Binding effects of edits to a minibinder

The target is the abasic site processing protein: MPSPVFALKGRKVDHGITNIRNTASQHWRRWLGVPHRCIVPFTAFSEQSCQQDGSFRPVWFAANETRPLRFFAGIWTSWTSVRKLKEGEVTADLFGFLTTEANGVVAPYHPKAMPVILRSREEIKTWLTAPTPVALELQRPLADSALQVL

The starting binder, and first parent, is: MSTEEILDLIHKFVKEKVRKMVGEEKFNPDNFLVFIPLEEDGSYNVVVNDDGDEVVSMRIRYDEEKNVFIGKDKKTGEEFEVPVEEVRKMQ

Backbone model:
Amino acid sequence: MPSPVFALKGRKVDHGITNIRNTASQHWRRWLGVPHRCIVPFTAFSEQSCQQDGSFRPVWFAANETRPLRFFAGIWTSWTSVRKLKEGEVTADLFGFLTTEANGVVAPYHPKAMPVILRSREEIKTWLTAPTPVALELQRPLADSALQVL
Amino acid sequence: MSTEEILDLIHKFVKEKVRKMVGEEKFNPDNFLVFIPLEEDGSYNVVVNDDGDEVVSMRIRYDEEKNVFIGKDKKTGEEFEVPVEEVRKMQ
């Protein structure tokens, strides 16, 4: 999702994928409606975990050892911007996914956040079709019992 | 077929498409993100992002009468129709 400082902060190439935590923000409200929602399938995901020497290594998570399919709650928009004067306008699809506080499984390795995870047909249907206030009830950490470190 | 099964098969189909594009040696599904917006007509848009680059963009739906997935690769314009049983055989 575009941030308020999108093209002006130059360049660090983070490719238009954004984590959305503060869904009460006026900035994000324009992209939380049904037309802008998507799902993000995964069987495992990683978070960078800070090691004792200050380096980072990925720690991987899944629902269990069989790695069943699960989904992040995502949002998207088509966005037209001027990245450089010589390139003119560029239109691209920008994506993001909601985050929430880390649960007891993720927090030991990555305490700041985890993705919002949808695990049932009803949660997927709610995220894709429900009015925004109802859909945002899904912005909560997955229960510890529904996730494992790999 | 349930929505969960349809999405599982769409995910298998997308993985196979990426595998063919990058080759078995370079294929790692843990390194790419798949985004699936749902359209009003019940079809899915499927976008695959690899390190910020959109490598796949397609529209796909399940046709219950024929028991096939029907879609179009939005990058190449290629239209396709793939039997469900062929998708089930994919890894």
């Amino acid at each position: 999702m575009p941030s308020p400082v999108f093209a002006l902060k130059g360049r660090k190439v983070d490719h238009g994928i954004t984590n959305i935590r503060n869904t009460a923000s006026q900035h994000w409200r324009r992209w939380l409606g049904v037309p802008h929602r998507c799902i993000v399938p995964f069987t495992a995901f990683s978070e960078q975990s800070c090691q004792q020497d200050g380096s980072f290594r990925p720690v991987w998570f899944a629902a269990n050892e069989t790695r069943p399919l699960r989904f992040f709650a995502g949002i998207w928009t088509s966005w037209t911007s001027v990245r450089k004067l010589k390139e003119g306008e560029v239109t691209a699809d920008l994506f993001g996914f909601l985050t929430t506080e880390a649960n007891g499984v993720v927090a030991p390795y990555h305490p700041k956040a985890m993705p919002v995870i949808l695990r049932s047909r009803e949660e997927i249907k709610t995220w894709l079709t429900a009015p925004t206030p109802v859909a945002l009830e899904l912005q909560r950490p997955l229960a510890d019992s529904a996730l494992q470190v790999l | 077929m349930s929505t969960e099964e349809i999405l599982d098969l769409i995910h298998k189909f997308v993985k196979e498409k990426v595998r063919k594009m990058v080759g078995e040696e370079k294929f790692n599904p843990d390194n790419f993100l798949v985004f699936i917006p749902l359209e009003e007509d019940g079809s899915y848009n499927v976008v695959v992002n690899d390190d910020g680059d959109e490598v796949v963009s397609m529209r796909i739906r399940y046709d219950e009468e024929k028991n096939v997935f029907i879609g179009k690769d939005k990058k190449t314009g290629e239209e396709f129709e793939v039997p469900v049983e062929e998708v089930r055989k994919m890894q």

Nothing here is measured experimentally; all structures and binding effects are computational predictions.

Does predicted binding rise after E4→H? In the binder's first helix, E4 rests against target R121 and hydrogen-bonds to its backbone. No, it falls sharply, and no reliable complex emerges. Histidine probably cannot reproduce a bond this parent relies on.

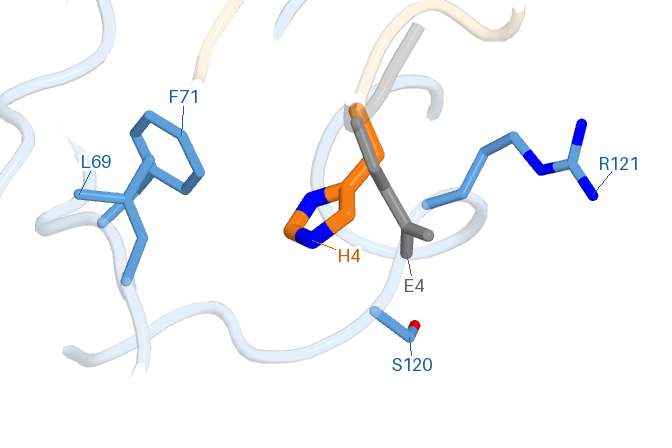
E4→H is overlaid on the parent's pose, with the old side chain gray, the new one orange, and target L69, F71, S120 and R121 blue. Here and below, any dashes link polar atoms that lie close in one sampled model; only those that persist from model to model count as bonds in the text.

Does the N49→E mutant lose affinity? N49, on the binder's second strand, touches target I17. Yes, much of the predicted affinity is lost, and the binder's placement becomes uncertain. A charge is probably costly beside that hydrophobic side chain.

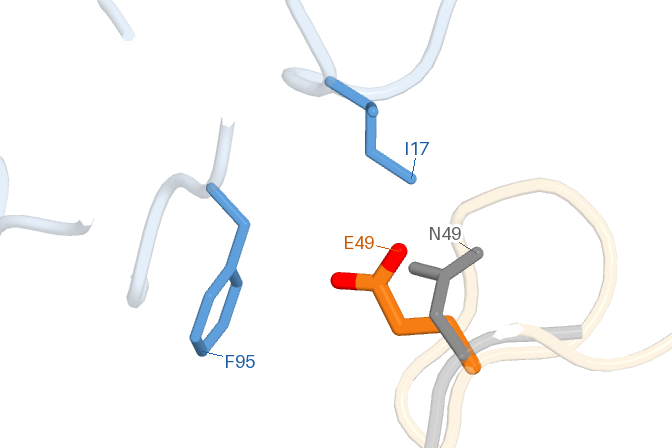
N49→E is overlaid near target I17 and F95.

Would I regret ordering G52→I, in a binder loop that grazes target H15? Probably; predicted binding gets far worse, with no dependable pose. So faint a contact explains little, though the loop may need glycine's backbone freedom.

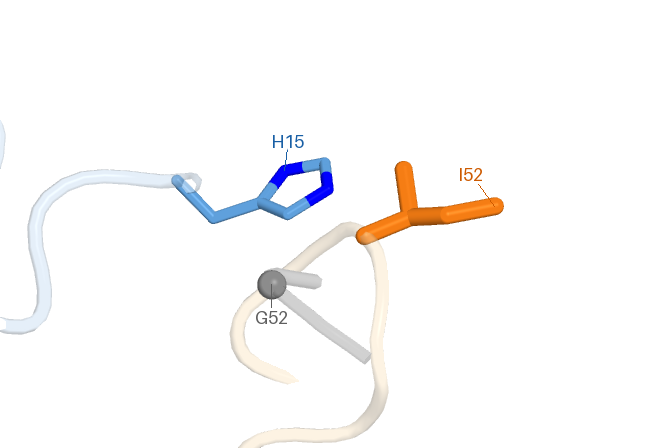
G52→I is overlaid near target H15.

Does binding rise after I36→N with P37→I? On the binder's first strand, I36 pairs backbone to backbone with target I39 and touches target P41, while binder P37 meets target C38 and W76. No, predicted binding falls steeply, leaving the complex unresolved. Either edit might disturb the strand pairing.

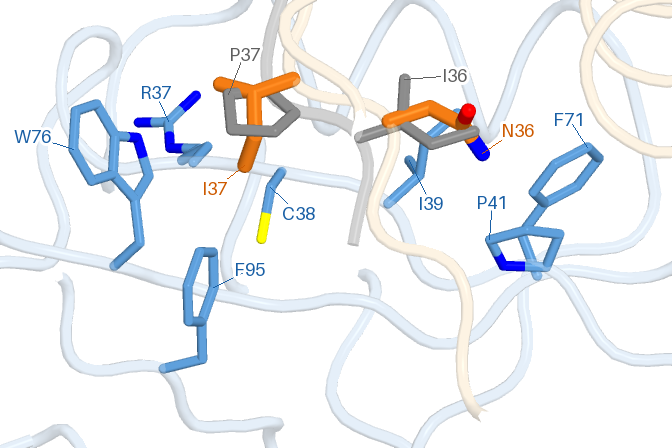
I36→N and P37→I are overlaid near target C38, I39, P41 and W76.

Does E4→S, replacing the binder glutamate bonded to target R121, cost affinity? Yes, predicted affinity drops heavily, and no convincing pose remains. Serine is probably too short to make the bond that helps seat this parent.

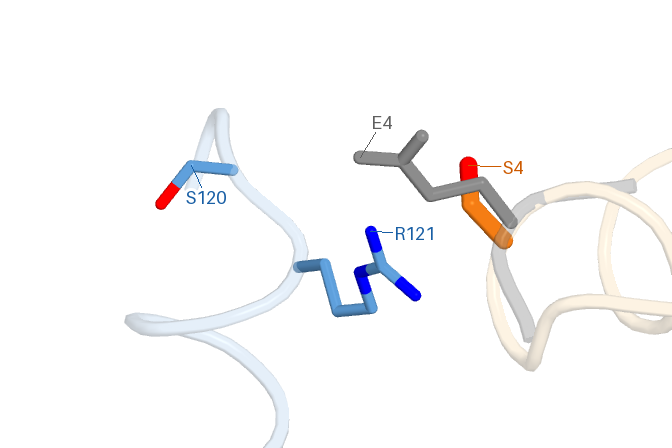
E4→S is overlaid near target S120 and R121.

Is E4→M with F35→N an order I'd regret? Binder E4 bonds to target R121, and binder F35, on the first strand, nestles among target I17, C38, V40 and F95. Probably; modelled binding is far weaker, with no trustworthy placement. Losing the hydrogen bond, the aromatic packing or both could be responsible.

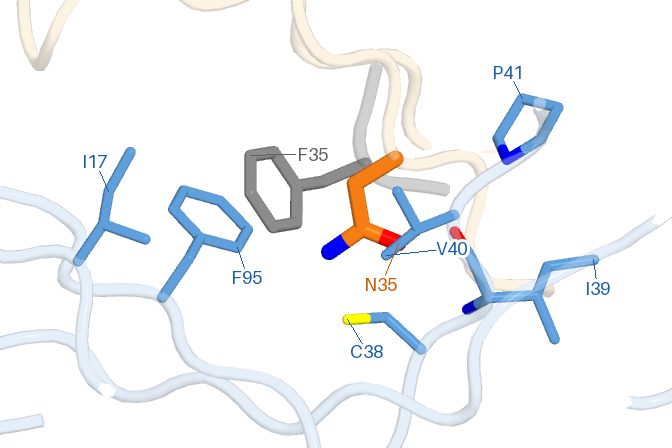
F35→N is overlaid near target I17, C38, V40 and F95.

Does binding rise after L38→E, where the binder's first strand leans on target L128? No, it is predicted to fall, and the docking becomes unclear. A carboxylate probably makes a poor partner for the target's leucine.

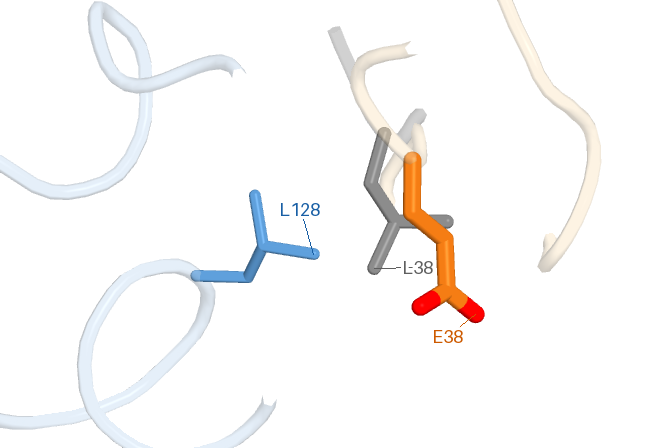
L38→E is overlaid near target L128.

Does the H11→Q mutant lose affinity? H11, on the binder's first helix, lies against target P41 and L69. Yes, the computed loss is large, with no settled pose. Flexible glutamine may be unable to replace the ring's flat packing surface.

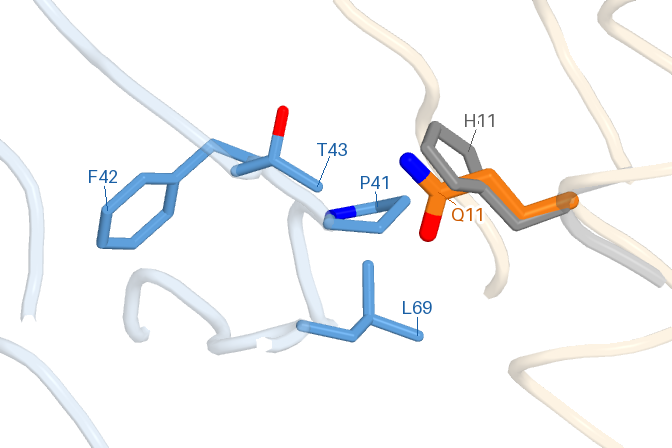
H11→Q is overlaid near target P41 and L69.

Would I regret L7→K, where the same binder helix contacts target I39 and F71? Probably; expected binding gets much worse, and the binder cannot be placed reliably. Lysine would likely bury a charge in a hydrophobic patch.

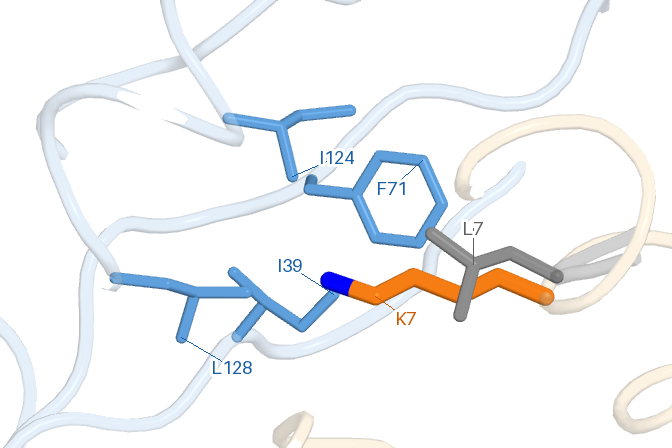
L7→K is overlaid near target I39 and F71.

Does binding rise after T3→L with F32→Y? Neither T3, in the binder's first helix, nor F32, in a binder loop, touches the target consistently. Yes, predicted binding rises greatly, and this mutant becomes the parent. Binder L3 now lies against target I124 and K125, while binder Y32 finds no lasting partner and binder D8 leaves target L69. Added nonpolar packing between helices is the likelier cause, though neither edit is tested alone.

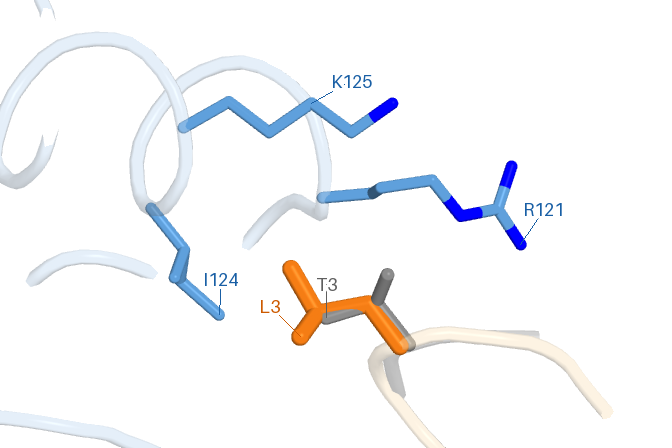
T3→L is shown with target R121, I124 and K125.

Does P37→Q, replacing the binder proline beside target C38 and W76, cost affinity? No, it brings a large predicted gain and is carried into the next parent. Binder Q37 keeps the contact with target W76 and hydrogen-bonds to the backbone of target P35. The binder shifts, bringing its L33 onto target F97 and its F35 and N45 onto target W76. Glutamine can donate a hydrogen bond, unlike proline or the isoleucine tried earlier, which may seat the strand better.

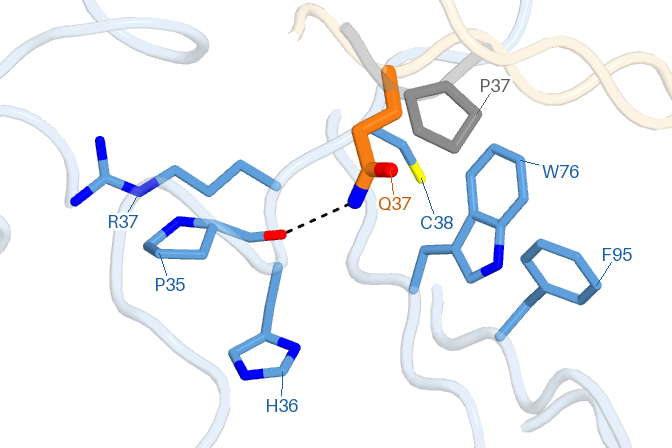
P37→Q is shown with target P35, C38 and W76.

Would I regret ordering F35→E with N49→L? Binder F35 now touches target I17, V40, W76, F95 and F97, and binder N49 also meets target I17. Probably; predicted binding is far poorer, with no credible pose. Glutamate in that hydrophobic pocket is the obvious suspect, but the leucine may contribute.

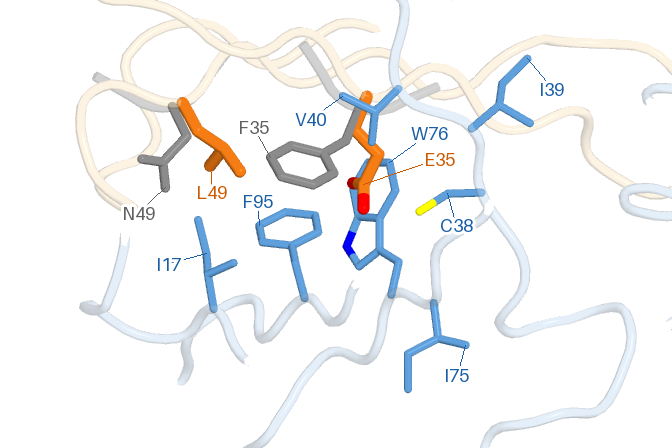
F35→E and N49→L are overlaid near target I17, V40, W76 and F95.

Does binding rise after L7→A with D51→E? Binder L7 contacts target I39 and F71, while binder loop residue D51 brushes target H15. No, predicted binding stays about flat, and the parent is kept. Binder A7 retains only target F71, and binder E51 has no steady partner. The binder's H11 and L38 lose target L69 and L128, respectively, while its E4 and D8 gain target I124 and L69. These changes may balance, with nonpolar alanine tolerated where lysine, in an earlier parent, is not.

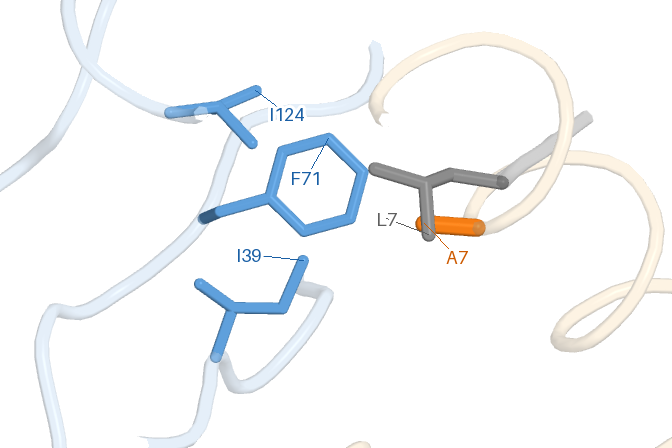
L7→A is shown with target I39, F71 and I124.

Does the V46→W mutant lose affinity? V46, on the binder's second strand, only skims target W76. Yes, predicted affinity falls a long way. The new tryptophan makes no stable target contact, and binder L3, L7 and H11 lose target K125, I39 and P41, respectively. Its bulk may push the binder's helix out of position.

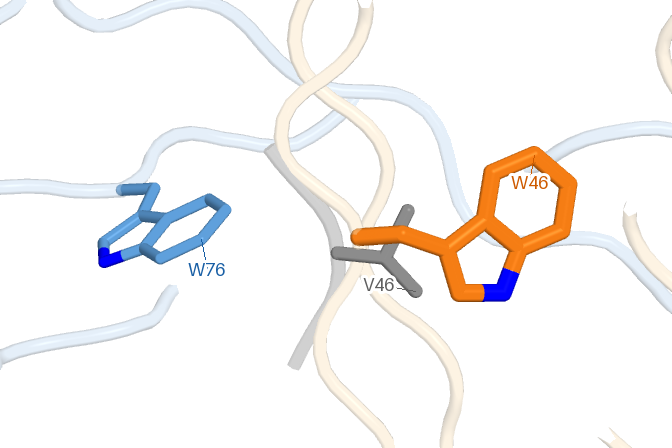
V46→W is shown with target W76.

Is F35→R with V46→W something I'd regret ordering? Binder F35 fills the hydrophobic pocket, and binder V46 lies at the fringe of target W76. Probably; modelled binding gets worse. Binder R35 forms a salt bridge with target D93 and touches target C38, W76 and F95, while binder W46 again finds no partner. The pose shifts, with gains that include a salt bridge from binder E4 to target R70, but binder L3, L7 and N45 lose target K125, I39 and W76, respectively. The loss is milder than with V46→W alone, so the charge pairs may partly compensate.

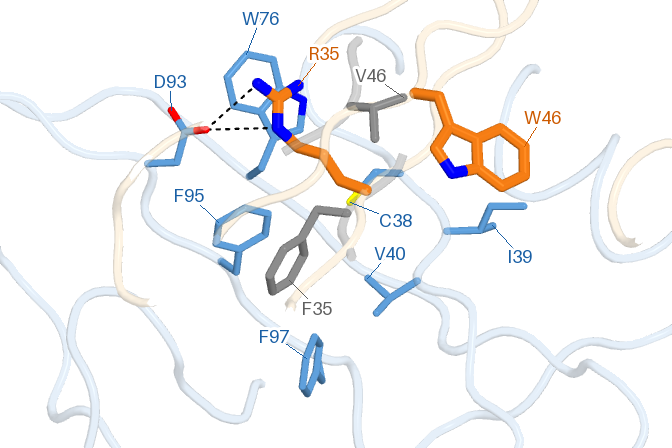
F35→R and V46→W are shown with target W76, D93 and F95.

Does binding rise after Y32→M, at a binder loop position with no regular target contact? No, computed binding stays roughly level, and the parent stands. Methionine is similarly unengaged; binder D8 gains target L69, while binder F35 loses target I17. This tolerance suggests that position 32 contributes little directly.

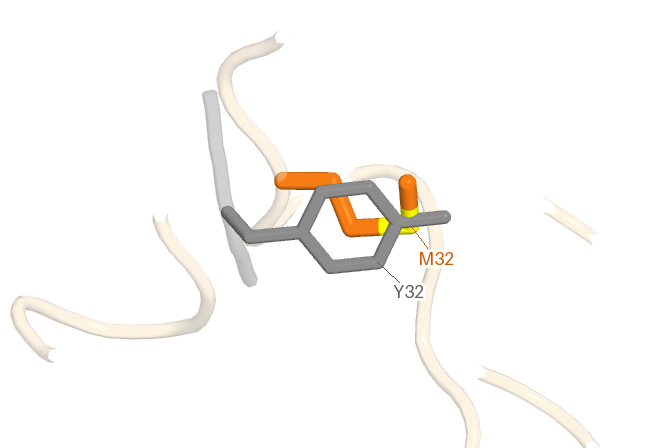
Y32→M is shown with no target residue near enough to draw.

Does the mutant combining E4→S and D51→E lose affinity? In this parent, binder E4 and D51 only graze target R121 and H15, respectively. No, predicted affinity is about preserved, and neither edit is kept. Binder S4 still grazes target R121, and binder E51 makes no steady contact. E4→S is very costly in the starting design, but this parent already lacks the glutamate's hydrogen bond, so there is probably little left to lose.

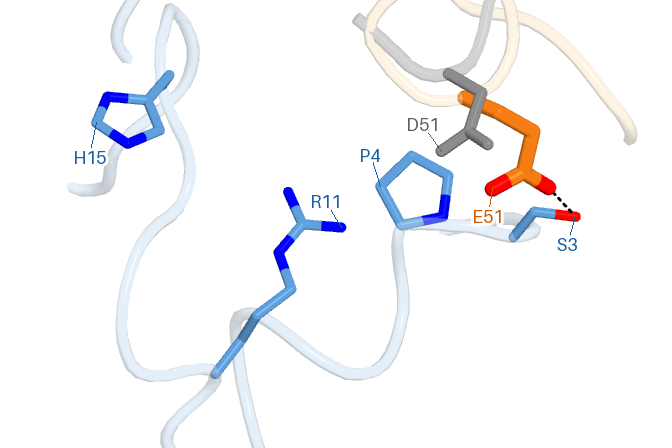
D51→E is shown with target S3, P4, R11 and H15.

The best design of the series carries T3→L, F32→Y and P37→Q, and is predicted to bind far better than the start, with a confidently modelled interface: MSLEEILDLIHKFVKEKVRKMVGEEKFNPDNYLVFIQLEEDGSYNVVVNDDGDEVVSMRIRYDEEKNVFIGKDKKTGEEFEVPVEEVRKMQ

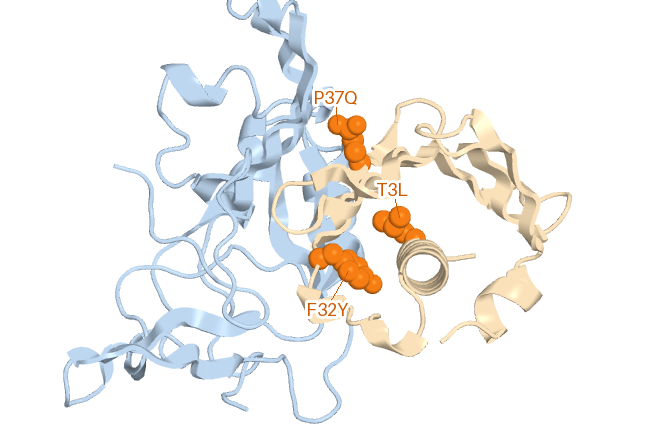
The final complex shows the target in pale blue, the binder in pale orange, and side chains that differ from the start as orange spheres.

The predictions favor a binder that grips this target with a strand and a helix. On the strand, binder I36 pairs with the backbone of target I39, and an aromatic ring at binder position 35 sits among target I17, V40, W76, F95 and F97. They favor glutamine at binder position 37, to bond with the backbone of target P35, and leucine at 38 against target L128.

On the binder's helix, they favor leucine at 3 beside target K125 (an edit seen only together with F32→Y), a nonpolar residue at 7 against target F71, and histidine at 11 against target P41 and L69. Binder E4 matters in the starting design but appears dispensable once the other contacts are in place, and binder positions 32 and 51 tolerate the substitutions tried.

The predictions disfavor charges facing hydrophobic target residues, as with binder K7, E38, E49 and probably E35. They also disfavor bulky replacements for binder V46 and G52, even though those residues hardly reach the target.